Researcher: The target is a two-component system response regulator from an unclassified Candidatus Omnitrophota, possibly just one domain of it: MNSLEGKMDKKRVLVVDDDADLAKMLKVRIEAEGYEFMSIMDGKEMLDVLNIKKPDVILLDIMLPNTDGYSVLREMRKHEKYANIPVIILSAKEKKKMGDLFALEKVAFFIEKPFDTKELLEKIKISMGEQK

The starting design is a 77-residue minibinder: QEEEEEEEEEEERRVIRELEEAFREFEENYRRRLKELAGEDEEKRREFIEEFKRRSPLLRKIMRDIEEEFRERRRQQ

Computed backbone of the complex, before any changes:
Amino acid sequence: MNSLEGKMDKKRVLVVDDDADLAKMLKVRIEAEGYEFMSIMDGKEMLDVLNIKKPDVILLDIMLPNTDGYSVLREMRKHEKYANIPVIILSAKEKKKMGDLFALEKVAFFIEKPFDTKELLEKIKISMGEQK
Amino acid sequence: QEEEEEEEEEEERRVIRELEEAFREFEENYRRRLKELAGEDEEKRREFIEEFKRRSPLLRKIMRDIEEEFRERRRQQ
Repeated sequence: MNSLEGKMDKKRVLVVDDDADLAKMLKVRIEAEGYEFMSIMDGKEMLDVLNIKKPDVILLDIMLPNTDGYSVLREMRKHEKYANIPVIILSAKEKKKMGDLFALEKVAFFIEKPFDTKELLEKIKISMGEQK
Repeated sequence: QEEEEEEEEEEERRVIRELEEAFREFEENYRRRLKELAGEDEEKRREFIEEFKRRSPLLRKIMRDIEEEFRERRRQQ
């Protein structure tokens, strides 16, 4: 049995955020850490992307155009294949909006925009089981 | 050993250059979009300017935080 197939596989981060400029800058930083980067701007694309390439962690903005980020997360959790993928919420909303997020189970972390990129990367690593 | 450190420094410089380019593109896209909104409802134009003012500090902070992180790494070497 040859295990070389997983030797070159990078852990994968999916960013779901309609801010293309933020996604581009996150791409640069996340790839510099040795991760594979994917992004989508429309929450409706979530299940299609998960079906093509399963990420190891999802950064999800709850303020998406045309879709409610809570609904996207809830729908994803209904699918056994994807139900346990760690999700980090990125939000420009204050504590009141975060209270709504407490109704979401299995959210690994909540991070408010603007955020510290060092903190974000640490939480990505924890969610992937790479941090001590 | 020395060759590995030089390769890491080069990679960090490339990352910094890419971040600076991404931020410049953001600013150029903003200026282009602002011109496209010429003649639009004044309220829509104002909302776009306010959104830029909100987003720009976030993007600039990301760039500066990474640049500072790499400077600290070099000082400790």

Where do they meet?

Modeller: The structures and effects we discuss all come from computer prediction, not measurement. Two binder helices cover a helical stretch of the target bearing Asp21, Leu22, Lys24, Met25, Val28, Arg29 and Ala32. The site also takes in loop residues Asp18, Asp19 and Lys113 to Asp116, then Thr117 and Lys118 in another helix.

Researcher: What does I62N/M63Y do, in the binder's second helix?

Modeller: Predicted binding is reduced. Ile62 rests against the target's Met25, Phe115 and Thr117, while Met63 only grazes Met25. The variant has no reliable placement. Polar asparagine may suit this greasy patch poorly, but tyrosine's bulk could also be responsible.

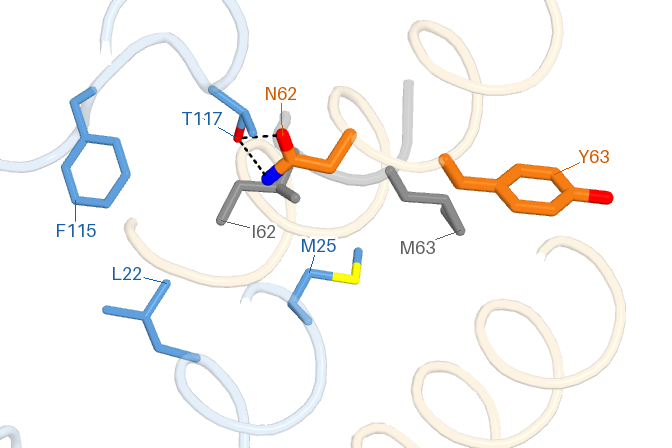
I62N/M63Y near the target's Leu22, Met25, Phe115 and Thr117, with old side chains gray, new ones orange and target residues blue. Dashes in these pictures mark polar contacts in a single prediction; the text follows the consensus of the predictions, so the two can differ.

Researcher: And L59A, on the same helix?

Modeller: It underperforms the starting design in silico. Leu59 lies against the target's Asp21, Leu22 and Met25, and with alanine the binding position becomes uncertain. A lone methyl group probably cannot fill that space.

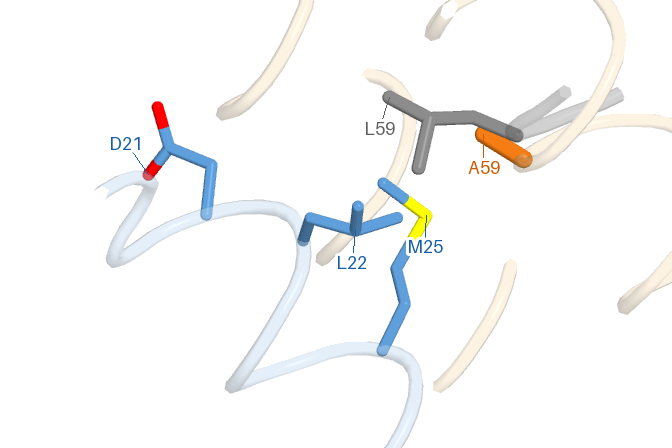
L59A with the target's Asp21, Leu22 and Met25.

Researcher: What about V15Q, in the first helix?

Modeller: That is a large predicted gain, and it becomes the working design. Val15 touches the target's Ala32, whereas the longer glutamine lies against Val28. Elsewhere, binder Met63 and Ile66 settle onto Met25, and Ile66 takes over from Ile62 at Thr117. Two like-charge approaches disappear, binder Asp65 to target Asp116 and binder Glu69 to target Glu33. The benefit may come from this broader reseating.

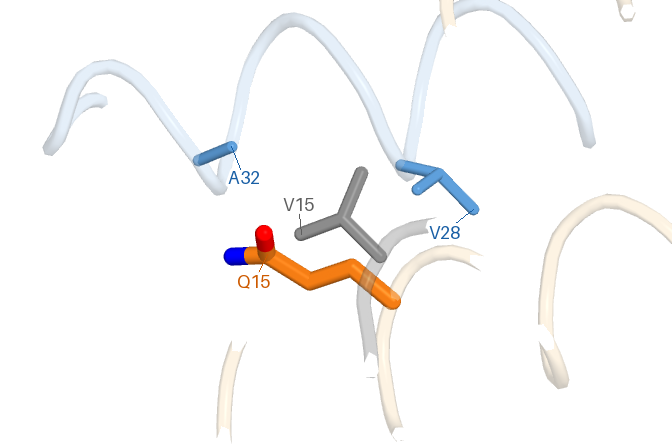
V15Q with the target's Val28 and Ala32.

Researcher: How does M63L compare with that?

Modeller: It is a far poorer predicted binder. Met63 now sits against the target's Met25, and the leucine version cannot be placed with confidence. Both are hydrophobic, so shape may matter: methionine is slender and flexible, while leucine is branched.

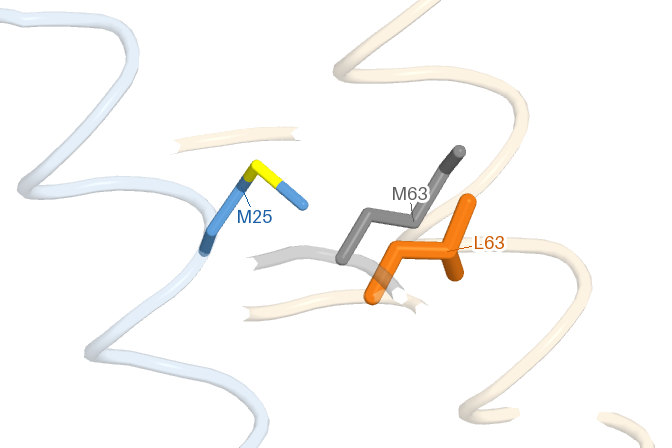
M63L with the target's Met25.

Researcher: Suppose we make E40A/F70Y.

Modeller: The result is a predicted loss. Binder position 40 is in a loop and has no lasting target contact either way. Phe70 covers the target's Val28, Arg29 and Ala32, but tyrosine only brushes Ala32. Binder Met63 and Ile66 also leave Met25, although Arg55 and Leu58 gain contacts. The added hydroxyl may unsettle the packing, though the loop replacement could contribute.

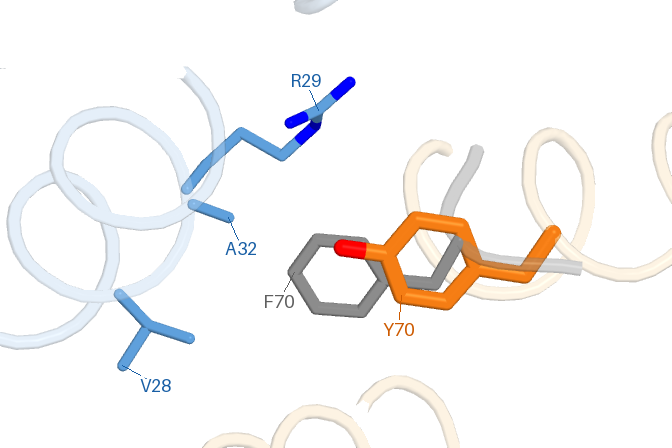
F70Y with the target's Val28, Arg29 and Ala32.

Researcher: What happens with L19K, in the first helix?

Modeller: Predicted binding drops sharply. Leu19 nestles against the target's Met25 and Val28, and with lysine no dependable arrangement emerges. Putting a charge against those nonpolar side chains is probably costly.

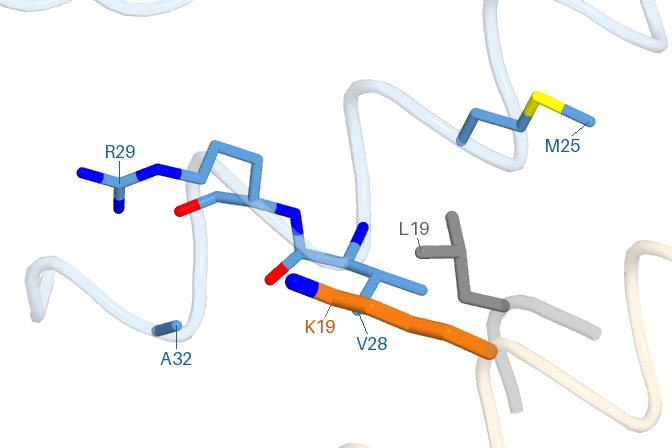
L19K laid onto the earlier design's pose, with the target's Met25, Val28, Arg29 and Ala32.

Researcher: And A22R/F70E, one replacement in each helix?

Modeller: It underperforms badly in silico. Ala22 touches the target's Lys24, and Phe70 covers Val28, Arg29 and Ala32. The new complex is too uncertain to read. Arginine could repel Lys24, and glutamate gives up a broad nonpolar face, so either might be responsible.

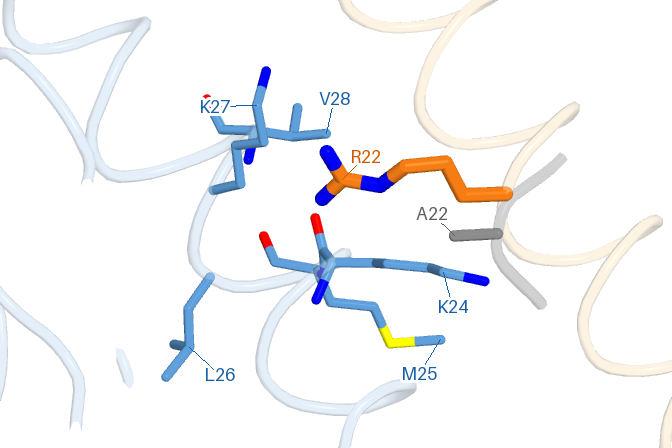
A22R laid onto the earlier design's pose, with target residues Lys24 to Val28.

Researcher: What does R55H/E69K give?

Modeller: A large predicted loss. Binder Arg55 forms salt bridges with the target's Asp19 and Asp21. Binder Glu69, though near Asp116, pairs with Arg29 and hydrogen-bonds to Thr117 and the Lys118 backbone. The variant finds no convincing position. Histidine is shorter and mostly neutral, and lysine reverses a charge, so both pairings are plausibly disrupted.

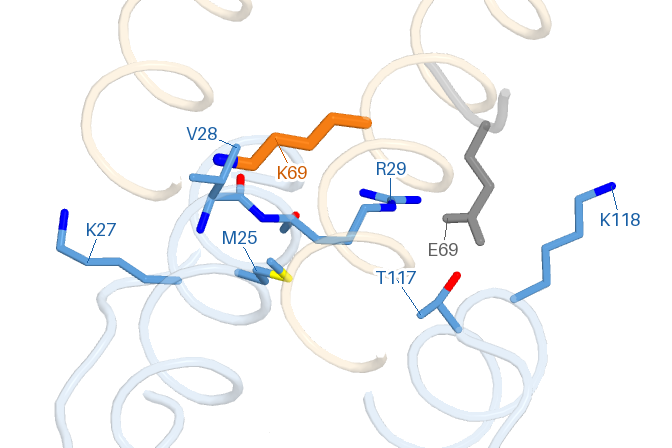
E69K laid onto the earlier design's pose, with target residues including Arg29, Thr117 and Lys118.

Researcher: How about I62W/M63W?

Modeller: Predicted binding is greatly reduced. Ile62 contacts the target's Leu22 and Met25, and Met63 shares Met25. With two tryptophans, the way the proteins meet is unresolved. The rings may be too bulky, though their separate effects are unknown.

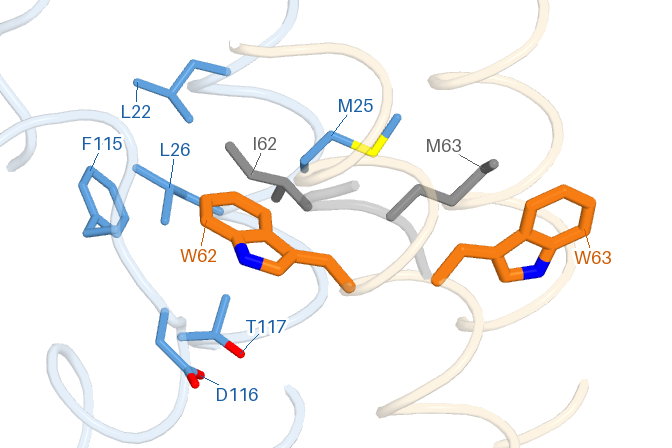
I62W/M63W with target residues including Leu22, Met25 and Phe115.

Researcher: What comes of Q15I/F23W, both in the first helix?

Modeller: A much poorer predicted binder. Gln15 lies on the target's Val28 and Phe23 on Met25, and the variant yields no trustworthy contacts. Isoleucine restores a branched side chain like the original valine, while tryptophan may crowd Met25. Either could matter.

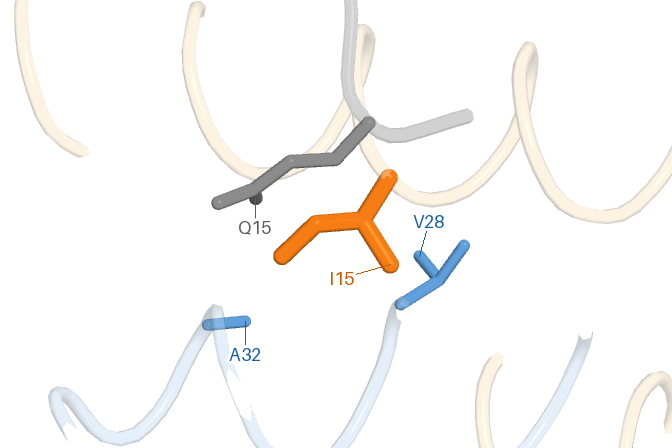
Q15I with the target's Val28 and Ala32.

Researcher: And L19D/E69V?

Modeller: It falls far short of the working design in silico, with no settled position on the target. Aspartate brings a charge to where Leu19 meets the target's Met25 and Val28, as lysine did. Valine cannot reproduce Glu69's salt bridge to Arg29 or its hydrogen bonds. Both are plausible costs.

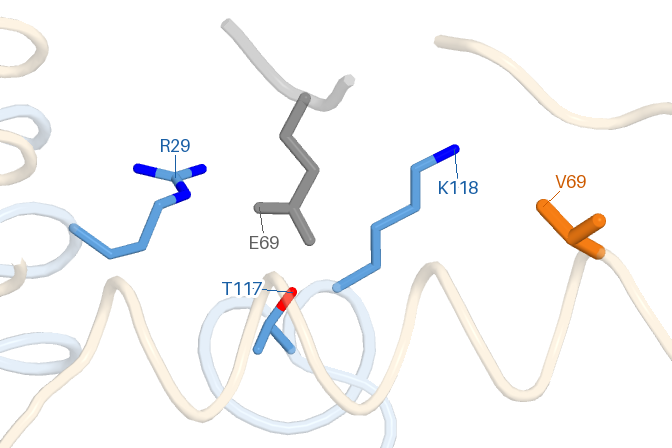
E69V laid onto the earlier design's pose, with the target's Arg29, Thr117 and Lys118.

Researcher: How does E11N/L58Q fare?

Modeller: Predicted binding is improved, and both replacements join V15Q in the working design. Binder position 11 makes no steady contact before or after. Leu58 touches the target's Pro114; glutamine keeps that, adds Phe115 and hydrogen-bonds to its backbone. Binder Lys61 also reaches Phe115 and Asp116, while the first helix loses contacts with Lys24 and Val28. An amide plausibly suits the loop's exposed backbone, but this pair does not isolate its effect.

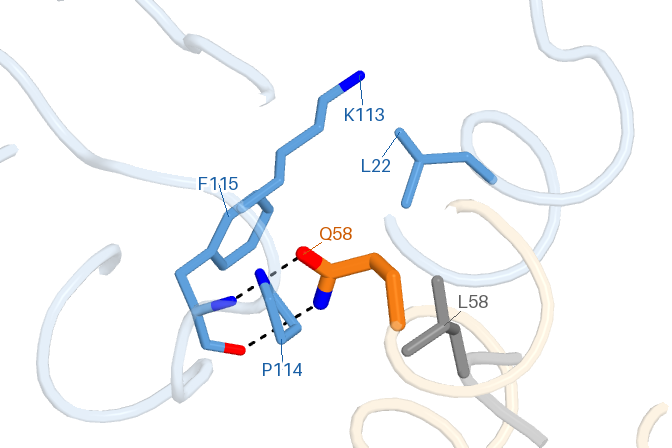
L58Q with the target's Leu22, Lys113, Pro114 and Phe115.

Researcher: What about R55Y/D65N, in the second helix?

Modeller: The predicted loss is large, and the binder's placement becomes doubtful. Tyrosine cannot form Arg55's salt bridges to the target's Asp19 and Asp21. Binder Asp65 hydrogen-bonds to both the side chain and backbone of Thr117, and neutral asparagine may do that less well, despite removing the like charge beside Asp116.

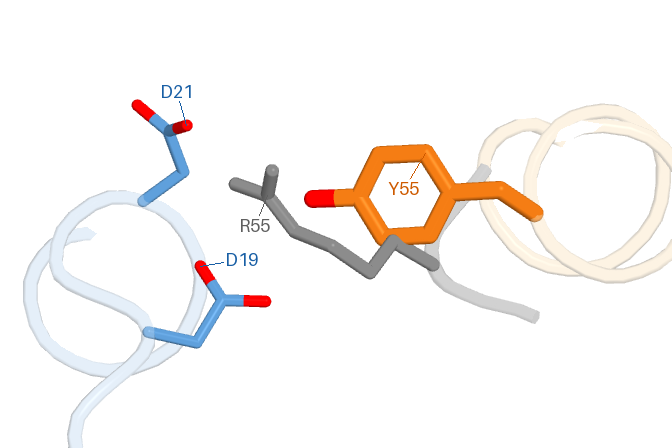
R55Y laid onto the earlier design's pose, with the target's Asp19 and Asp21.

Researcher: And A22I/F26S, in the first helix?

Modeller: This outperforms the working design in silico, so both are carried forward. Ala22 by now hardly reaches the target's Lys24, whereas isoleucine contacts Lys24 and Met25. Phe26 only skims Asp21, whereas serine hydrogen-bonds to it. Binder Gln15 gains a hydrogen bond to Arg29, although Arg55 loses its bridge to Asp21. Fuller packing and a hydroxyl beside an acid could both help.

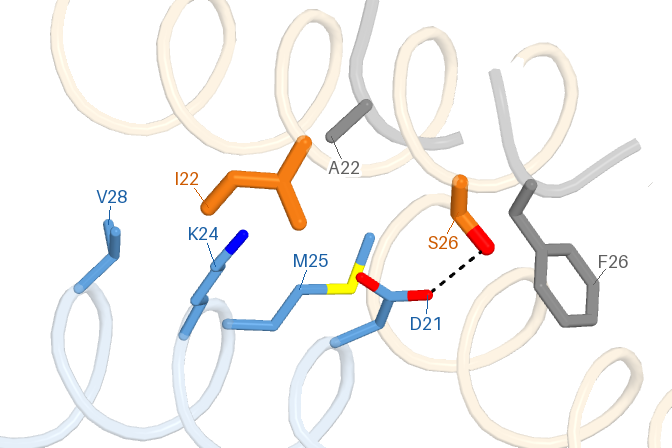
A22I/F26S with the target's Asp21, Lys24, Met25 and Val28.

Researcher: Binder Asp65 sits close to the target's Asp116. What does D65R do?

Modeller: It makes a far poorer predicted binder, with no well-defined complex. Despite the neighbouring acid, Asp65 has those hydrogen bonds to Thr117. Arginine cannot accept a hydrogen bond from a backbone amide, and that loss may outweigh any relief from repulsion.

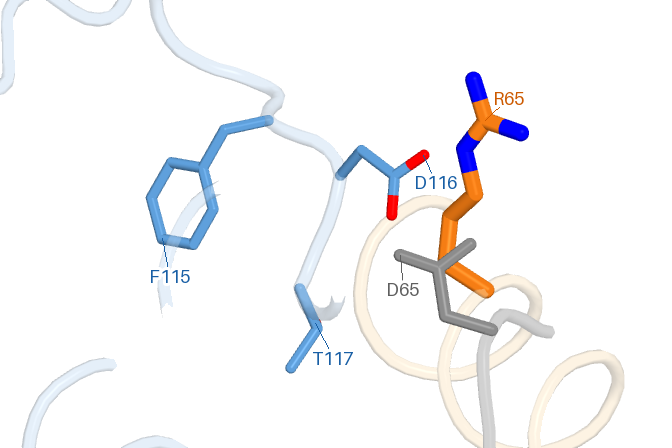
D65R with the target's Phe115, Asp116 and Thr117.

Researcher: What is the effect of Q58M?

Modeller: Predicted binding is much reduced. Methionine keeps Gln58's contacts with the target's Leu22 and Pro114 but loses Phe115, including the backbone hydrogen bond. Binder Lys61 loses its salt bridge to Asp116, and Arg55 switches from Asp18 to Asp21. Since methionine is similar in size, this suggests the amide itself matters.

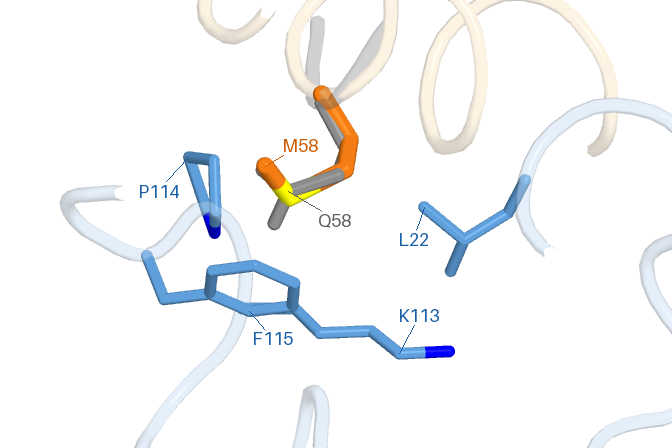
Q58M with the target's Leu22, Lys113, Pro114 and Phe115.

Researcher: And the combination S26A/D65R?

Modeller: It underperforms by a wide margin in silico. Ala26 still touches the target's Asp21 but lacks serine's hydrogen bond. Arg65 does form a salt bridge with Asp116 and touches Lys118, yet the Thr117 hydrogen bonds vanish, as does binder Lys61's bridge to Asp116. The new charge pair apparently cannot compensate. D65R is already costly alone, so alanine's share is unclear.

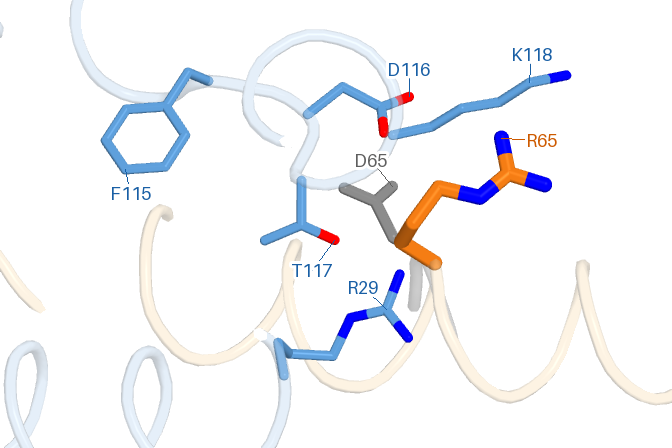
D65R with the target's Arg29 and Phe115 to Lys118.

Researcher: What about E4A/D65R?

Modeller: That gives a large predicted loss and an uncertain binding position. Glu4, near the start of the binder's first helix, has no regular contact with the target. The result resembles D65R alone, so removing Asp65's hydrogen bonds to Thr117 is the likelier cause.

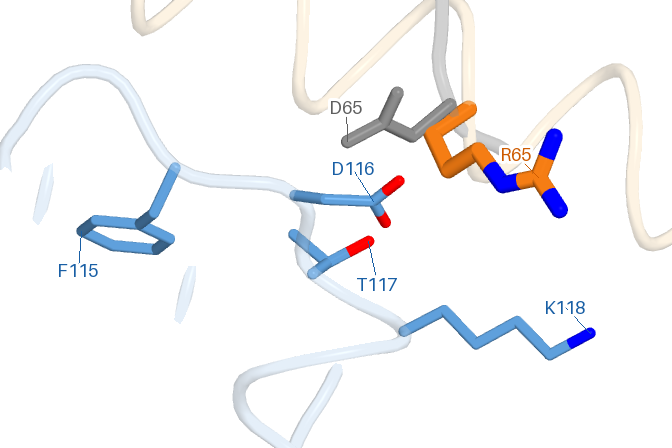
D65R with the target's Phe115, Asp116, Thr117 and Lys118.

Researcher: And E51D, in the second helix?

Modeller: Predicted binding is essentially unchanged, and the working design keeps glutamate. Glu51 approaches the target's Asp18, a like charge, while the shorter aspartate makes no steady contact. That repulsion seems to matter little.

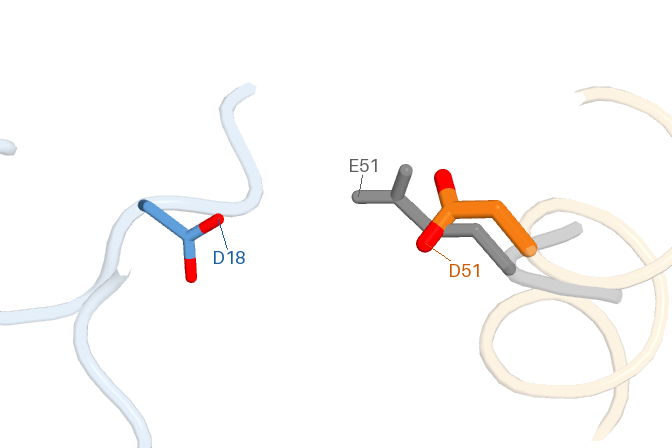
E51D with the target's Asp18.

Researcher: Which design is best overall?

Modeller: The one carrying E11N/V15Q/A22I/F26S/L58Q, a far better predicted binder than the start, with a confidently modelled interface: QEEEEEEEEENERRQIRELEEIFRESEENYRRRLKELAGEDEEKRREFIEEFKRRSPQLRKIMRDIEEEFRERRRQQ

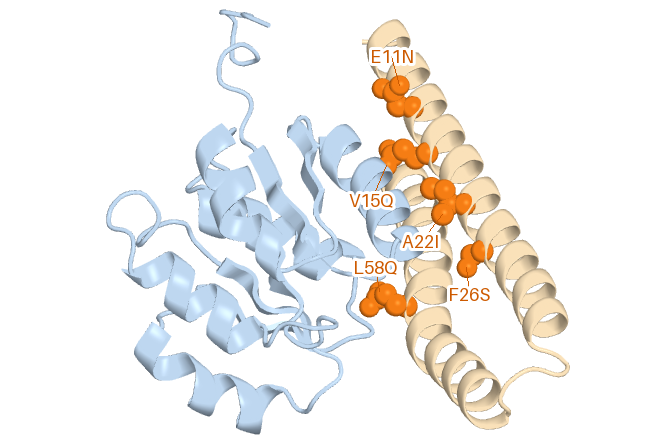
The whole final complex, with the target pale blue, the binder pale orange and side chains that differ from the start as orange spheres.

Researcher: So what does this target want from a binder?

Modeller: The predictions favor a fitted hydrophobic cover over the target's Met25 and neighbouring Leu22 and Val28, supplied by binder Leu19, Ile22, Phe23, Leu59, Ile62 and Met63. Around it they favor polar partners: binder Gln15 and Glu69 for the target's Arg29, Ser26 for Asp21, Arg55 for the acidic loop at Asp18 and Asp19, Gln58 for the Phe115 backbone, Lys61 for Asp116, and Asp65 for Thr117.

Single replacements give the clearest support to glutamine at 15 and 58, leucine at 19 and 59, methionine at 63 and aspartate at 65. The other preferences rest on paired replacements or contacts alone. The predictions argue against a charge at 19, shrinking 59, branching at 63 and paired bulky rings at 62 and 63. They also disfavor trading the hydrogen bonds at 58 or 65 for a greasier side chain or a seemingly better charge match.